The target is an acetyltransferase from the Terrabacteria group.

Target sequence: MTNRFPAMNFEIITERLYLSMWEESDASWYRELVGERGVAKPTLETALKNVISLRERALESGISLLTIRRKDEGDIIGYCGLIIGRSTIEEPEIAYELFQRVHGNGYATEAASAIIEAAVATGRRRLWATVGSWNIASFRVLEKIGFIRHHSTWKENGEEVVWNMRDL

Starting binder: SSSDLLNMINLRYPFSQEGQEIFEQLEKLPDDLKEEVLELFEKAMESDKKEQKKLAKEFVEKHKDELTDKQKMMIKEFATDLAPK

Co-folded model of the target and the binder:
Amino acid sequence: MTNRFPAMNFEIITERLYLSMWEESDASWYRELVGERGVAKPTLETALKNVISLRERALESGISLLTIRRKDEGDIIGYCGLIIGRSTIEEPEIAYELFQRVHGNGYATEAASAIIEAAVATGRRRLWATVGSWNIASFRVLEKIGFIRHHSTWKENGEEVVWNMRDL
Amino acid sequence: SSSDLLNMINLRYPFSQEGQEIFEQLEKLPDDLKEEVLELFEKAMESDKKEQKKLAKEFVEKHKDELTDKQKMMIKEFATDLAPK
């Protein structure tokens, strides 16, 4: 993996939020967030391995998902950041996931906007977001942060994956 | 190893539902087959889309009696979703 860009800022402050790098203690709430997807929660051991892996990949690539903590309440509400995903290190994907209890308060838009600014600061000129066509809630957030639907690809199983794009 | 498999998956899909499903399915494989899957993914990372499809198809056919249909699909999808170097 060639890293032609400086590392993104891994410590970001917004109006209401702190975004920061994952720590091993985050494995516990990550398991609960996965549980909200309607699938089996990973074991604590697997979640810990995931957190460690994410930190290692961030050091190599210079991009990462960041935890989201509310300033006033002090709680973790999810994550937002940059990943390679289906795209490239040059034009990475934005990804986010928040606990259901905080949906509808503009937090995803606020965090994603800060991540977009972090991407601009690295010199990147374009971001993507690939979303299964069934995921209506994701499309709504993407529209709010200036992404447009660009094209679709199809997985081997026939599932449509919509590529959303934003020029920076 | 299982740690190497997780790292390879998380290069693309940290914390995603797709990545978690891929890891869980492939973790069930015998250790020697996991190493062969790792070799496939390493080769695919250095390959274009045409070669990625060829490598995945040949791998799945070679091991068809050792893989579930779900595992076959996930291997093919992940190997062809890797960006070229």

All structures and binding changes here come from computation, not experiment.

## Step 1: Phe15 and Ala83

What do p.Phe15Tyr and p.Ala83Leu do to the starting binder, our first template?

Prediction: Binding is weaker, so the template stays. The binder's loop residue Phe15 sits in a largely hydrophobic pocket formed by target Trp22, Tyr30, Asn50, Val51, Leu54 and Leu65, while binder Ala83 has no lasting contact. Tyrosine adds a hydroxyl to the ring, but the variant cannot be placed reliably, leaving the cause open.

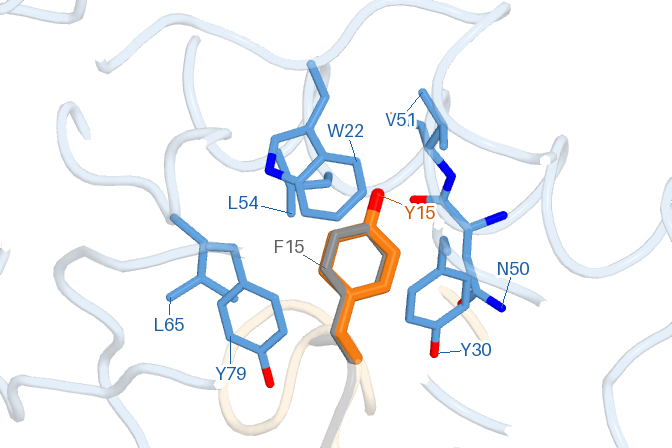
The p.Phe15Tyr site, with the old side chain in gray, the new in orange, and target residues including Trp22, Tyr30 and Leu54 in blue. These views use one predicted model apiece and draw its polar contacts as dashes; the text counts only contacts that most of the models share.

## Step 2: Phe15, Glu18, Phe23 and Asp81

What if p.Phe15Tyr comes with p.Glu18Asp, p.Phe23Met and p.Asp81Pro?

Prediction: Binding is about the same, and the template is retained. Binder Tyr15 fits the pocket here, hydrogen-bonding to the target backbone at Asn50 and Val51. The shorter Asp18 keeps the binder's salt bridges to target Arg86 and Lys155. Binder Pro81 rests against that arginine, which Asp81 only grazed, and position 23 stays out of contact. The added contacts bring no clear predicted gain.

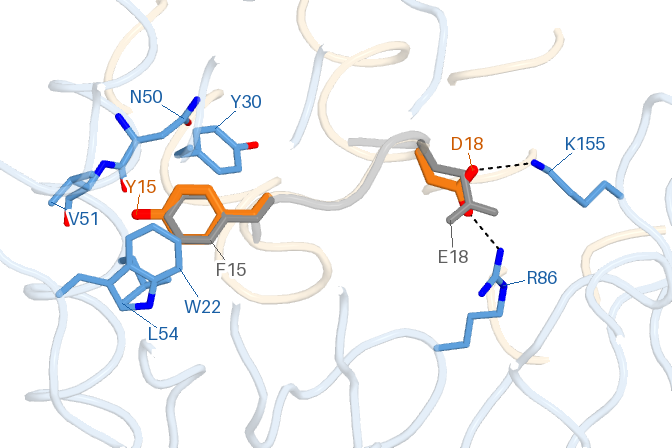
Mutations p.Phe15Tyr and p.Glu18Asp, with target residues including Asn50, Val51, Arg86 and Lys155.

## Step 3: Asn10 and Tyr13

How does the binder respond to p.Asn10Gly and p.Tyr13Phe?

Prediction: Binding hardly changes, and neither mutation is adopted. Glycine gives up binder Asn10's hydrogen bonds to target Asn50 and Ser53. Binder Phe13 keeps tyrosine's contact with target Arg86 and adds Gly85, while binder Gln17 reaches target Arg37. Losses and gains may cancel, or both may be small.

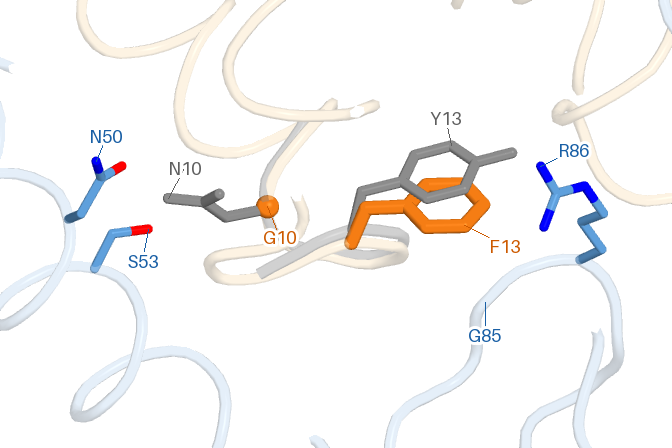
Mutations p.Tyr13Phe and p.Asn10Gly, with target Asn50, Ser53, Gly85 and Arg86.

## Step 4: Leu11 and Arg12

What follows from p.Leu11Pro and p.Arg12His in the binder's first helix?

Prediction: The pair is predicted to impair binding severely and is dropped. In the template, Leu11 touches target Met1, Arg57 and Ile84, while Arg12 lies against Ile84 and hydrogen-bonds to the target backbone at Gly85 and Ser87. The variant has no dependable placement. Proline may distort this helix, though its effect cannot be separated from histidine's.

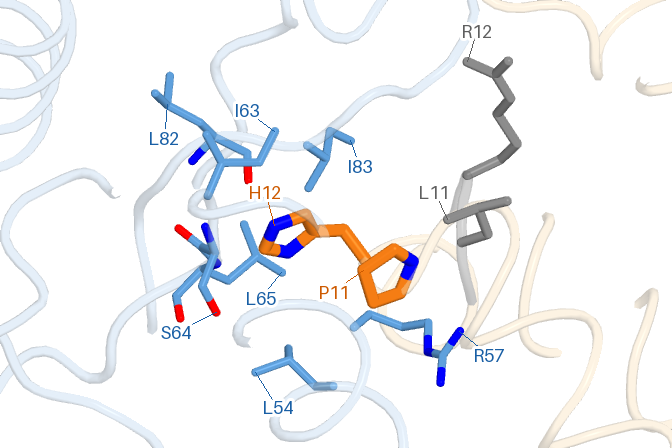
Mutations p.Arg12His and p.Leu11Pro laid onto the template's pose, with target residues including Leu54, Arg57 and Ile83.

## Step 5: Arg12, Pro14, Glu18 and Met73

What about p.Arg12Asn, p.Pro14Leu, p.Glu18Gln and p.Met73Asp together?

Prediction: Binding is far weaker, with no convincing complex, so the template stands. Binder Pro14 normally nestles against target Leu65 and Ile83, and leucine would be bulkier and leave the loop less constrained. Binder Gln18 also lacks the charge for salt bridges to target Arg86 and Lys155. Any of the four mutations could contribute.

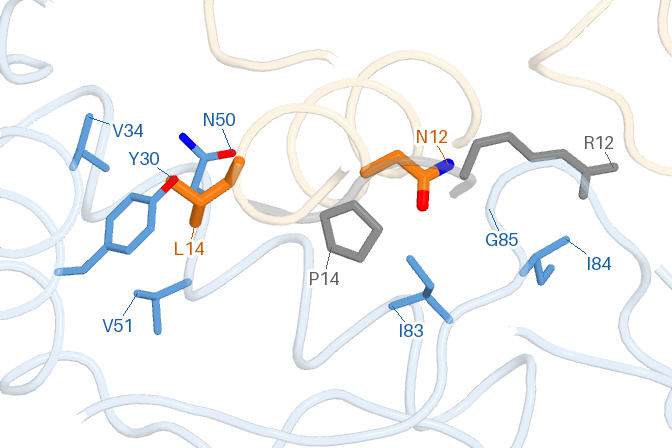
Mutations p.Pro14Leu and p.Arg12Asn superimposed on the template's pose, with target residues including Ile83, Ile84 and Gly85.

## Step 6: Phe15 and Glu77

How does p.Phe15Tyr fare alongside p.Glu77Asn?

Prediction: Binding weakens sharply, and both are discarded. Glu77, in the binder's fifth helix, lies against target Lys155 and Glu156 and hydrogen-bonds to the latter's backbone. Asparagine may be too short to do the same, but the variant's position is uncertain and the tyrosine may share the blame.

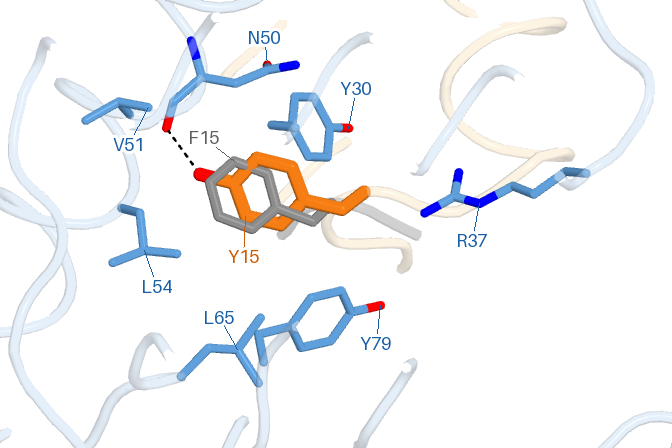
Mutation p.Phe15Tyr among target residues including Tyr30, Arg37 and Leu54.

## Step 7: Leu11, Phe23 and the tail

What is the effect of p.Leu11Gln, p.Phe23Asn, p.Ala83Ser and p.Lys85Leu?

Prediction: These mutations are predicted to impair binding and are left behind. Of the four binder residues, only Leu11 steadily touches the target in the template. Replacing the aromatic Phe23 with a polar residue might disturb the binder's own fold, but without a reliable complex the contacts cannot explain the result.

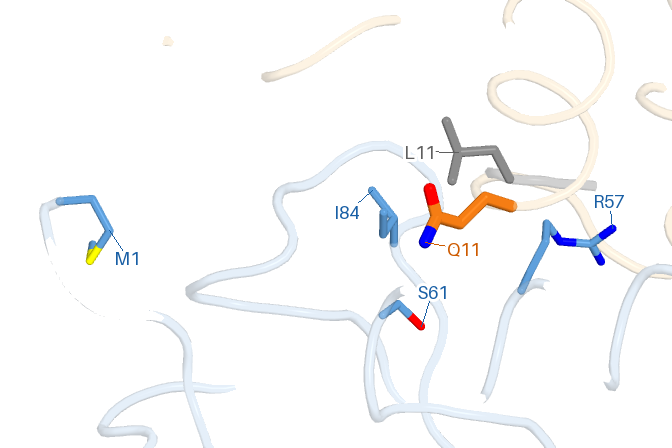
Mutation p.Leu11Gln, with target Met1, Arg57, Ser61 and Ile84.

## Step 8: Arg12 and Phe15

What happens with two valines, p.Arg12Val and p.Phe15Val?

Prediction: Binding stays roughly level, and the template is unchanged. Binder Val12 preserves the backbone-to-backbone hydrogen bond with target Gly85 but loses arginine's contacts with Ile84 and Ser87. Binder Val15 still touches target Trp22, Tyr30 and Leu54, trading Asn50, Val51 and Leu65 for Tyr79, and its backbone still bonds to Arg37. Neither large side chain seems indispensable, perhaps because the backbone does part of the work.

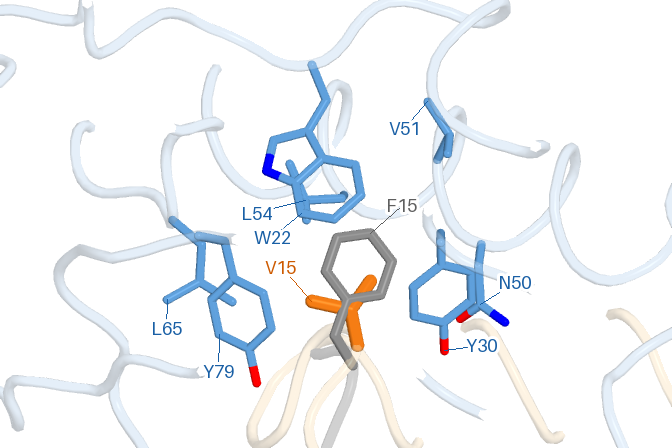
Mutation p.Phe15Val, with target residues including Trp22, Tyr30, Leu54 and Tyr79.

## Step 9: Arg12 and Met73

Where do p.Arg12Gly and p.Met73Leu take the design?

Prediction: Binding is much weaker, and the pair is rejected. Binder Met73 only brushes target Glu156 and Asn157 in the template. Glycine at binder position 12 could still bond to target Gly85, but its flexibility may loosen the helix. That remains a guess, since no trustworthy complex emerges.

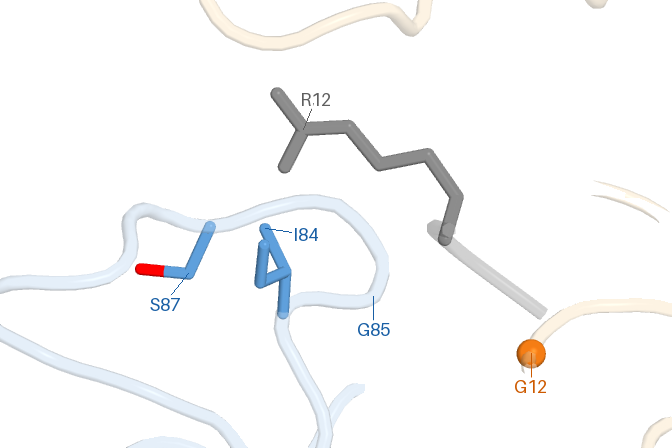
Mutation p.Arg12Gly laid onto the template's pose, with target Ile84, Gly85 and Ser87.

## Step 10: Asn7, Leu11, Phe15 and Asp81

How do p.Asn7Gln, p.Leu11Asp, p.Phe15Asn and p.Asp81Glu combine?

Prediction: Binding falls steeply, so none is kept. Binder Asn7 originally hydrogen-bonds to target Ser53, and Leu11 and Phe15 supply hydrophobic contacts. Aspartate is a poor helix former, and asparagine may fill the pocket poorly, but the variant's geometry is too uncertain to check either idea.

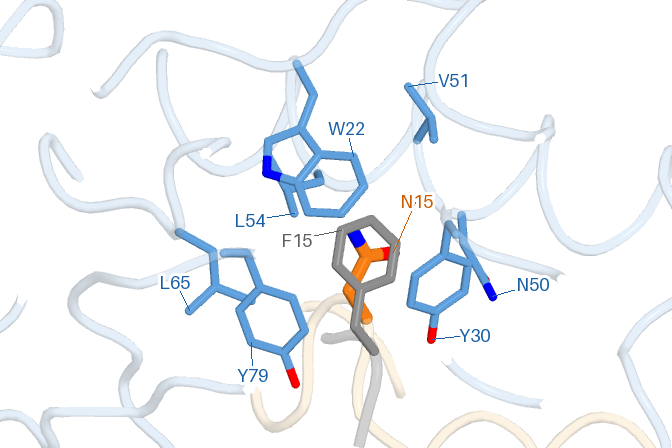
Mutation p.Phe15Asn, with target residues including Trp22, Tyr30, Asn50 and Leu65.

## Step 11: Leu6 and Arg12

What comes of pairing p.Leu6Gln with p.Arg12Asn?

Prediction: Binding is far weaker, and the template holds. Binder Leu6 leans on target Lys49 and Asn50, a contact that polar glutamine may make less well. Asparagine at binder position 12 lacks arginine's reach and favors helices less. The new contacts are unresolved, so neither mutation can be singled out.

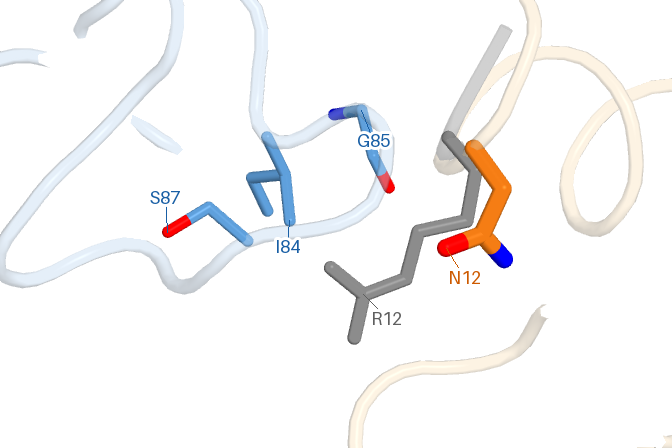
Mutation p.Arg12Asn beside target Ile84, Gly85 and Ser87.

## Step 12: Arg12 and Met73 again

And what of p.Arg12Met with p.Met73Thr?

Prediction: The combination is expected to impair binding and is set aside. Methionine cannot reproduce the binder arginine's side-chain hydrogen bonds to the target backbone. Neither can valine, however, which is tolerated in step 8. With no settled placement for this variant, the loss goes unexplained.

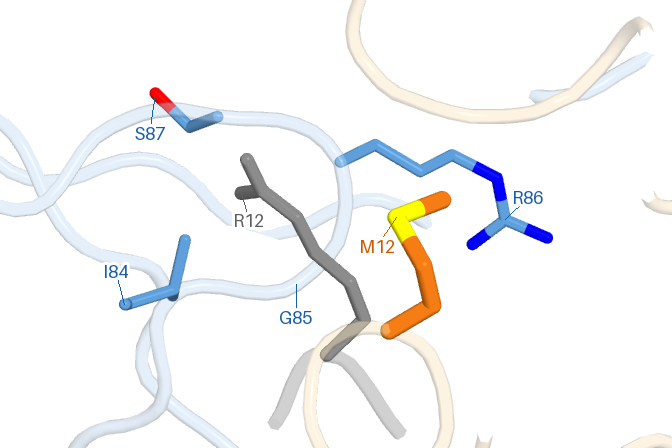
Mutation p.Arg12Met, with target Ile84, Gly85, Arg86 and Ser87.

## Step 13: Tyr13 and Phe15

What do p.Tyr13Phe and p.Phe15Gln do together?

Prediction: Binding is stronger, and this variant becomes the template. Binder Gln15 keeps contact with target Trp22, Tyr30, Leu54 and Leu65, exchanges Val51 for Tyr79, and hydrogen-bonds to Asn50. Its backbone now bonds to target Tyr30 as well as Arg37. Binder Phe13 again covers target Gly85 and Arg86.

Nearby, binder Pro14 gains target Leu54, and binder Ser16 and Gln17 engage target Arg37, although binder Leu11 loses its packing against target Ile84. Glutamine may suit a pocket that mixes hydrophobic and polar groups, having more reach than asparagine, but neither mutation is tested alone.

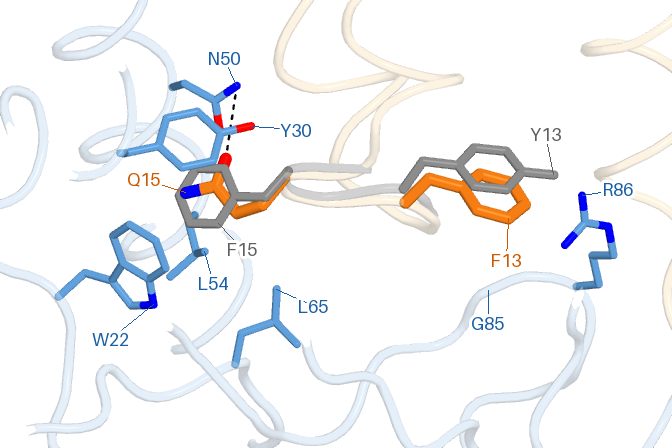
Mutations p.Phe15Gln and p.Tyr13Phe, with target residues including Tyr30, Asn50, Gly85 and Arg86.

## Step 14: Gln15 and Lys85

How does this template take p.Gln15Tyr and p.Lys85Arg?

Prediction: Binding is greatly impaired, so both are dropped. In the template, Gln15 occupies the pocket and Lys85 touches target Thr88. A rigid tyrosine might upset the loop's fit, yet the pocket accepts one in step 2. Context or the arginine could matter, and the modelled complex is too doubtful to decide.

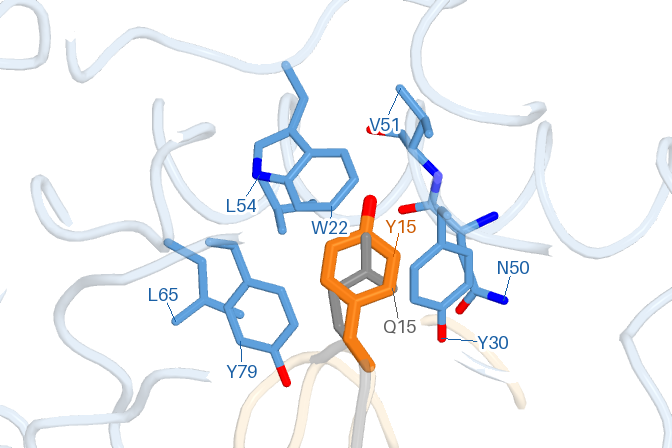
Mutation p.Gln15Tyr among target residues including Trp22, Tyr30, Val51 and Tyr79.

## Step 15: Phe13 and Gln15

What results from p.Phe13Ala and p.Gln15Phe?

Prediction: Binding is weaker, and the template keeps Phe13 and Gln15. Binder Phe15 recovers its original pocket contacts but lacks glutamine's hydrogen bond to target Asn50. Binder Ala13 leaves target Gly85 and Arg86 and merely skims Ile83, while binder Ser16 loses its bond to target Arg37. The missing ring at position 13 and the missing amide at 15 are both plausible causes.

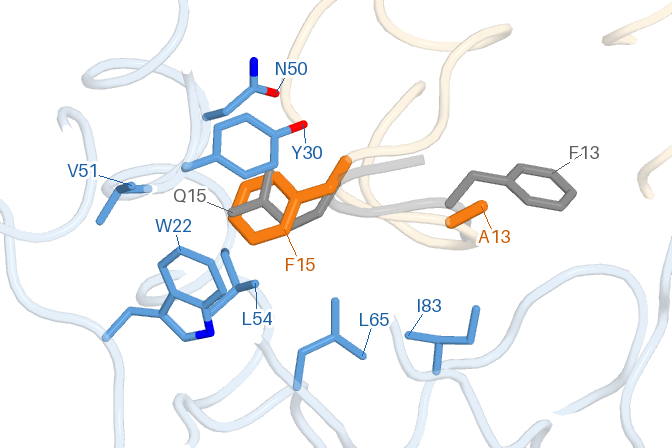
Mutations p.Gln15Phe and p.Phe13Ala, with target residues including Trp22, Asn50, Leu65 and Ile83.

## Step 16: Asn10, Gln15, Glu77 and Asp81

What happens under p.Asn10Gly, p.Gln15Phe, p.Glu77Lys and p.Asp81Glu?

Prediction: The set is predicted to impair binding heavily and is not adopted. Binder positions 10 and 15 lose their hydrogen bonds to target Asn50, and binder Ser16 and Gln17 disengage from target Arg37. Binder Lys77 loses hold of target Lys155 and Glu156, possibly repelled by the lysine. Binder Glu81 takes over that patch, apparently without making up for the losses.

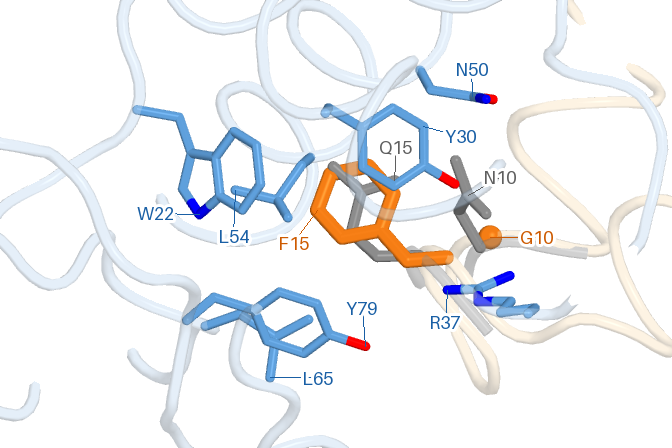
Mutations p.Gln15Phe and p.Asn10Gly, with target residues including Tyr30, Arg37 and Asn50.

## Step 17: Leu11 and Glu77

What do p.Leu11Glu and p.Glu77Gln bring?

Prediction: They are predicted to improve binding, and both enter the template. Binder Glu11, like the leucine it replaces, only grazes target Arg57 and Ile84, though its charge may complement the arginine. Binder Gln77 retains the contacts with target Lys155 and Glu156, including the bond to Glu156's backbone, but loses the bond to Asn157. Binder Asn7 now rests against target Arg57, while binder Ser16 releases target Arg37. These modest shifts do not clearly explain the gain.

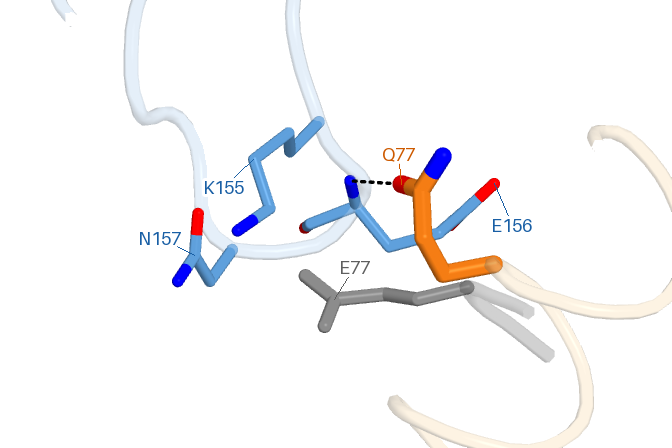
Mutation p.Glu77Gln, with target Lys155, Glu156 and Asn157.

## Step 18: Gln17, Glu46, Met74 and Thr80

How do p.Gln17Glu, p.Glu46Lys, p.Met74Glu and p.Thr80Ser play out?

Prediction: Binding is stronger, and all four are carried forward. Only binder position 17, in the second helix, steadily touches the target, lying against Arg37 before and after. Glutamate may be attracted to that arginine, although no salt bridge appears. Binder Gln15 loses a hydrogen bond to target Tyr30, and binder Glu18 its salt bridge to target Lys155, so contacts alone do not account for the result.

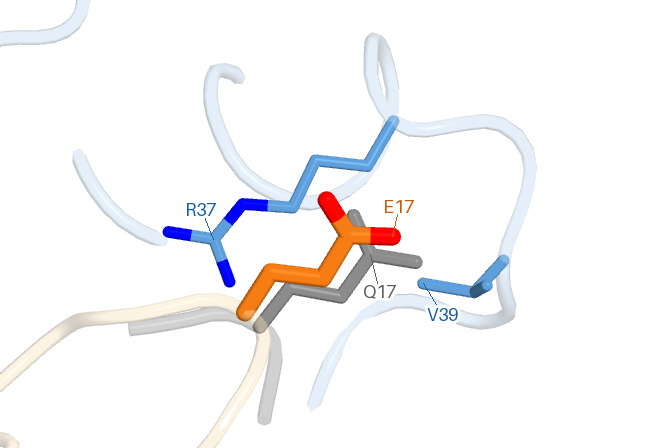
Mutation p.Gln17Glu beside target Arg37 and Val39.

## What the predictions favor

The step 18 design is the best overall, with a confidently modelled interface and far stronger predicted binding than the start. It carries p.Leu11Glu, p.Tyr13Phe, p.Phe15Gln, p.Gln17Glu, p.Glu46Lys, p.Met74Glu, p.Glu77Gln and p.Thr80Ser.

Final binder: SSSDLLNMINERFPQSEEGQEIFEQLEKLPDDLKEEVLELFEKAMKSDKKEQKKLAKEFVEKHKDELTDKQKMEIKQFASDLAPK

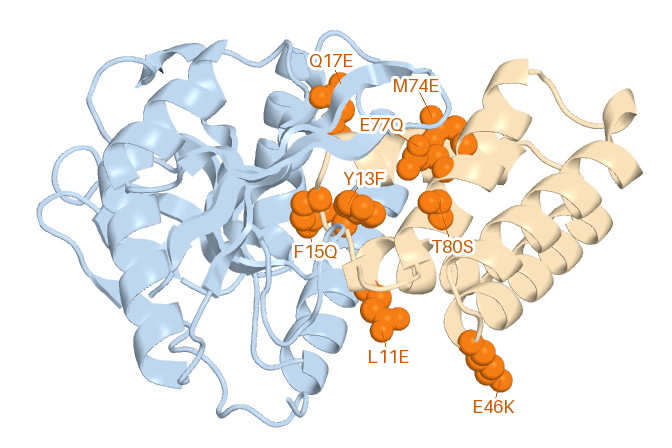
The final complex, with the target in pale blue, the binder in pale orange, and side chains that differ from the start as orange spheres.

The predictions favor an interface centered on binder positions 12 to 15. Arg12 pairs its backbone with target Gly85, as valine also can. An aromatic ring at 13 covers target Arg86, and Pro14 fits against target Leu54, Leu65 and Ile83. At 15, the best designs pair glutamine with Phe13, placing a flexible polar side chain beside target Trp22, Tyr30 and Asn50.

Around this center, the favored binder has Leu6 against target Lys49 and Asn50, and asparagines at 7 and 10 bonding to target Ser53. Acidic residues at binder positions 17 and 18 face target Arg37 and Arg86, and glutamine or glutamate at 77 reaches target Lys155 and Glu156. Binder position 11 need not be hydrophobic.

Because every mutation comes with others, the warnings are tentative. In the binder, the predictions argue against proline or aspartate at 11; glycine, asparagine, histidine or methionine at 12; alanine at 13; leucine at 14; asparagine or, in most combinations, tyrosine at 15; and asparagine or lysine at 77.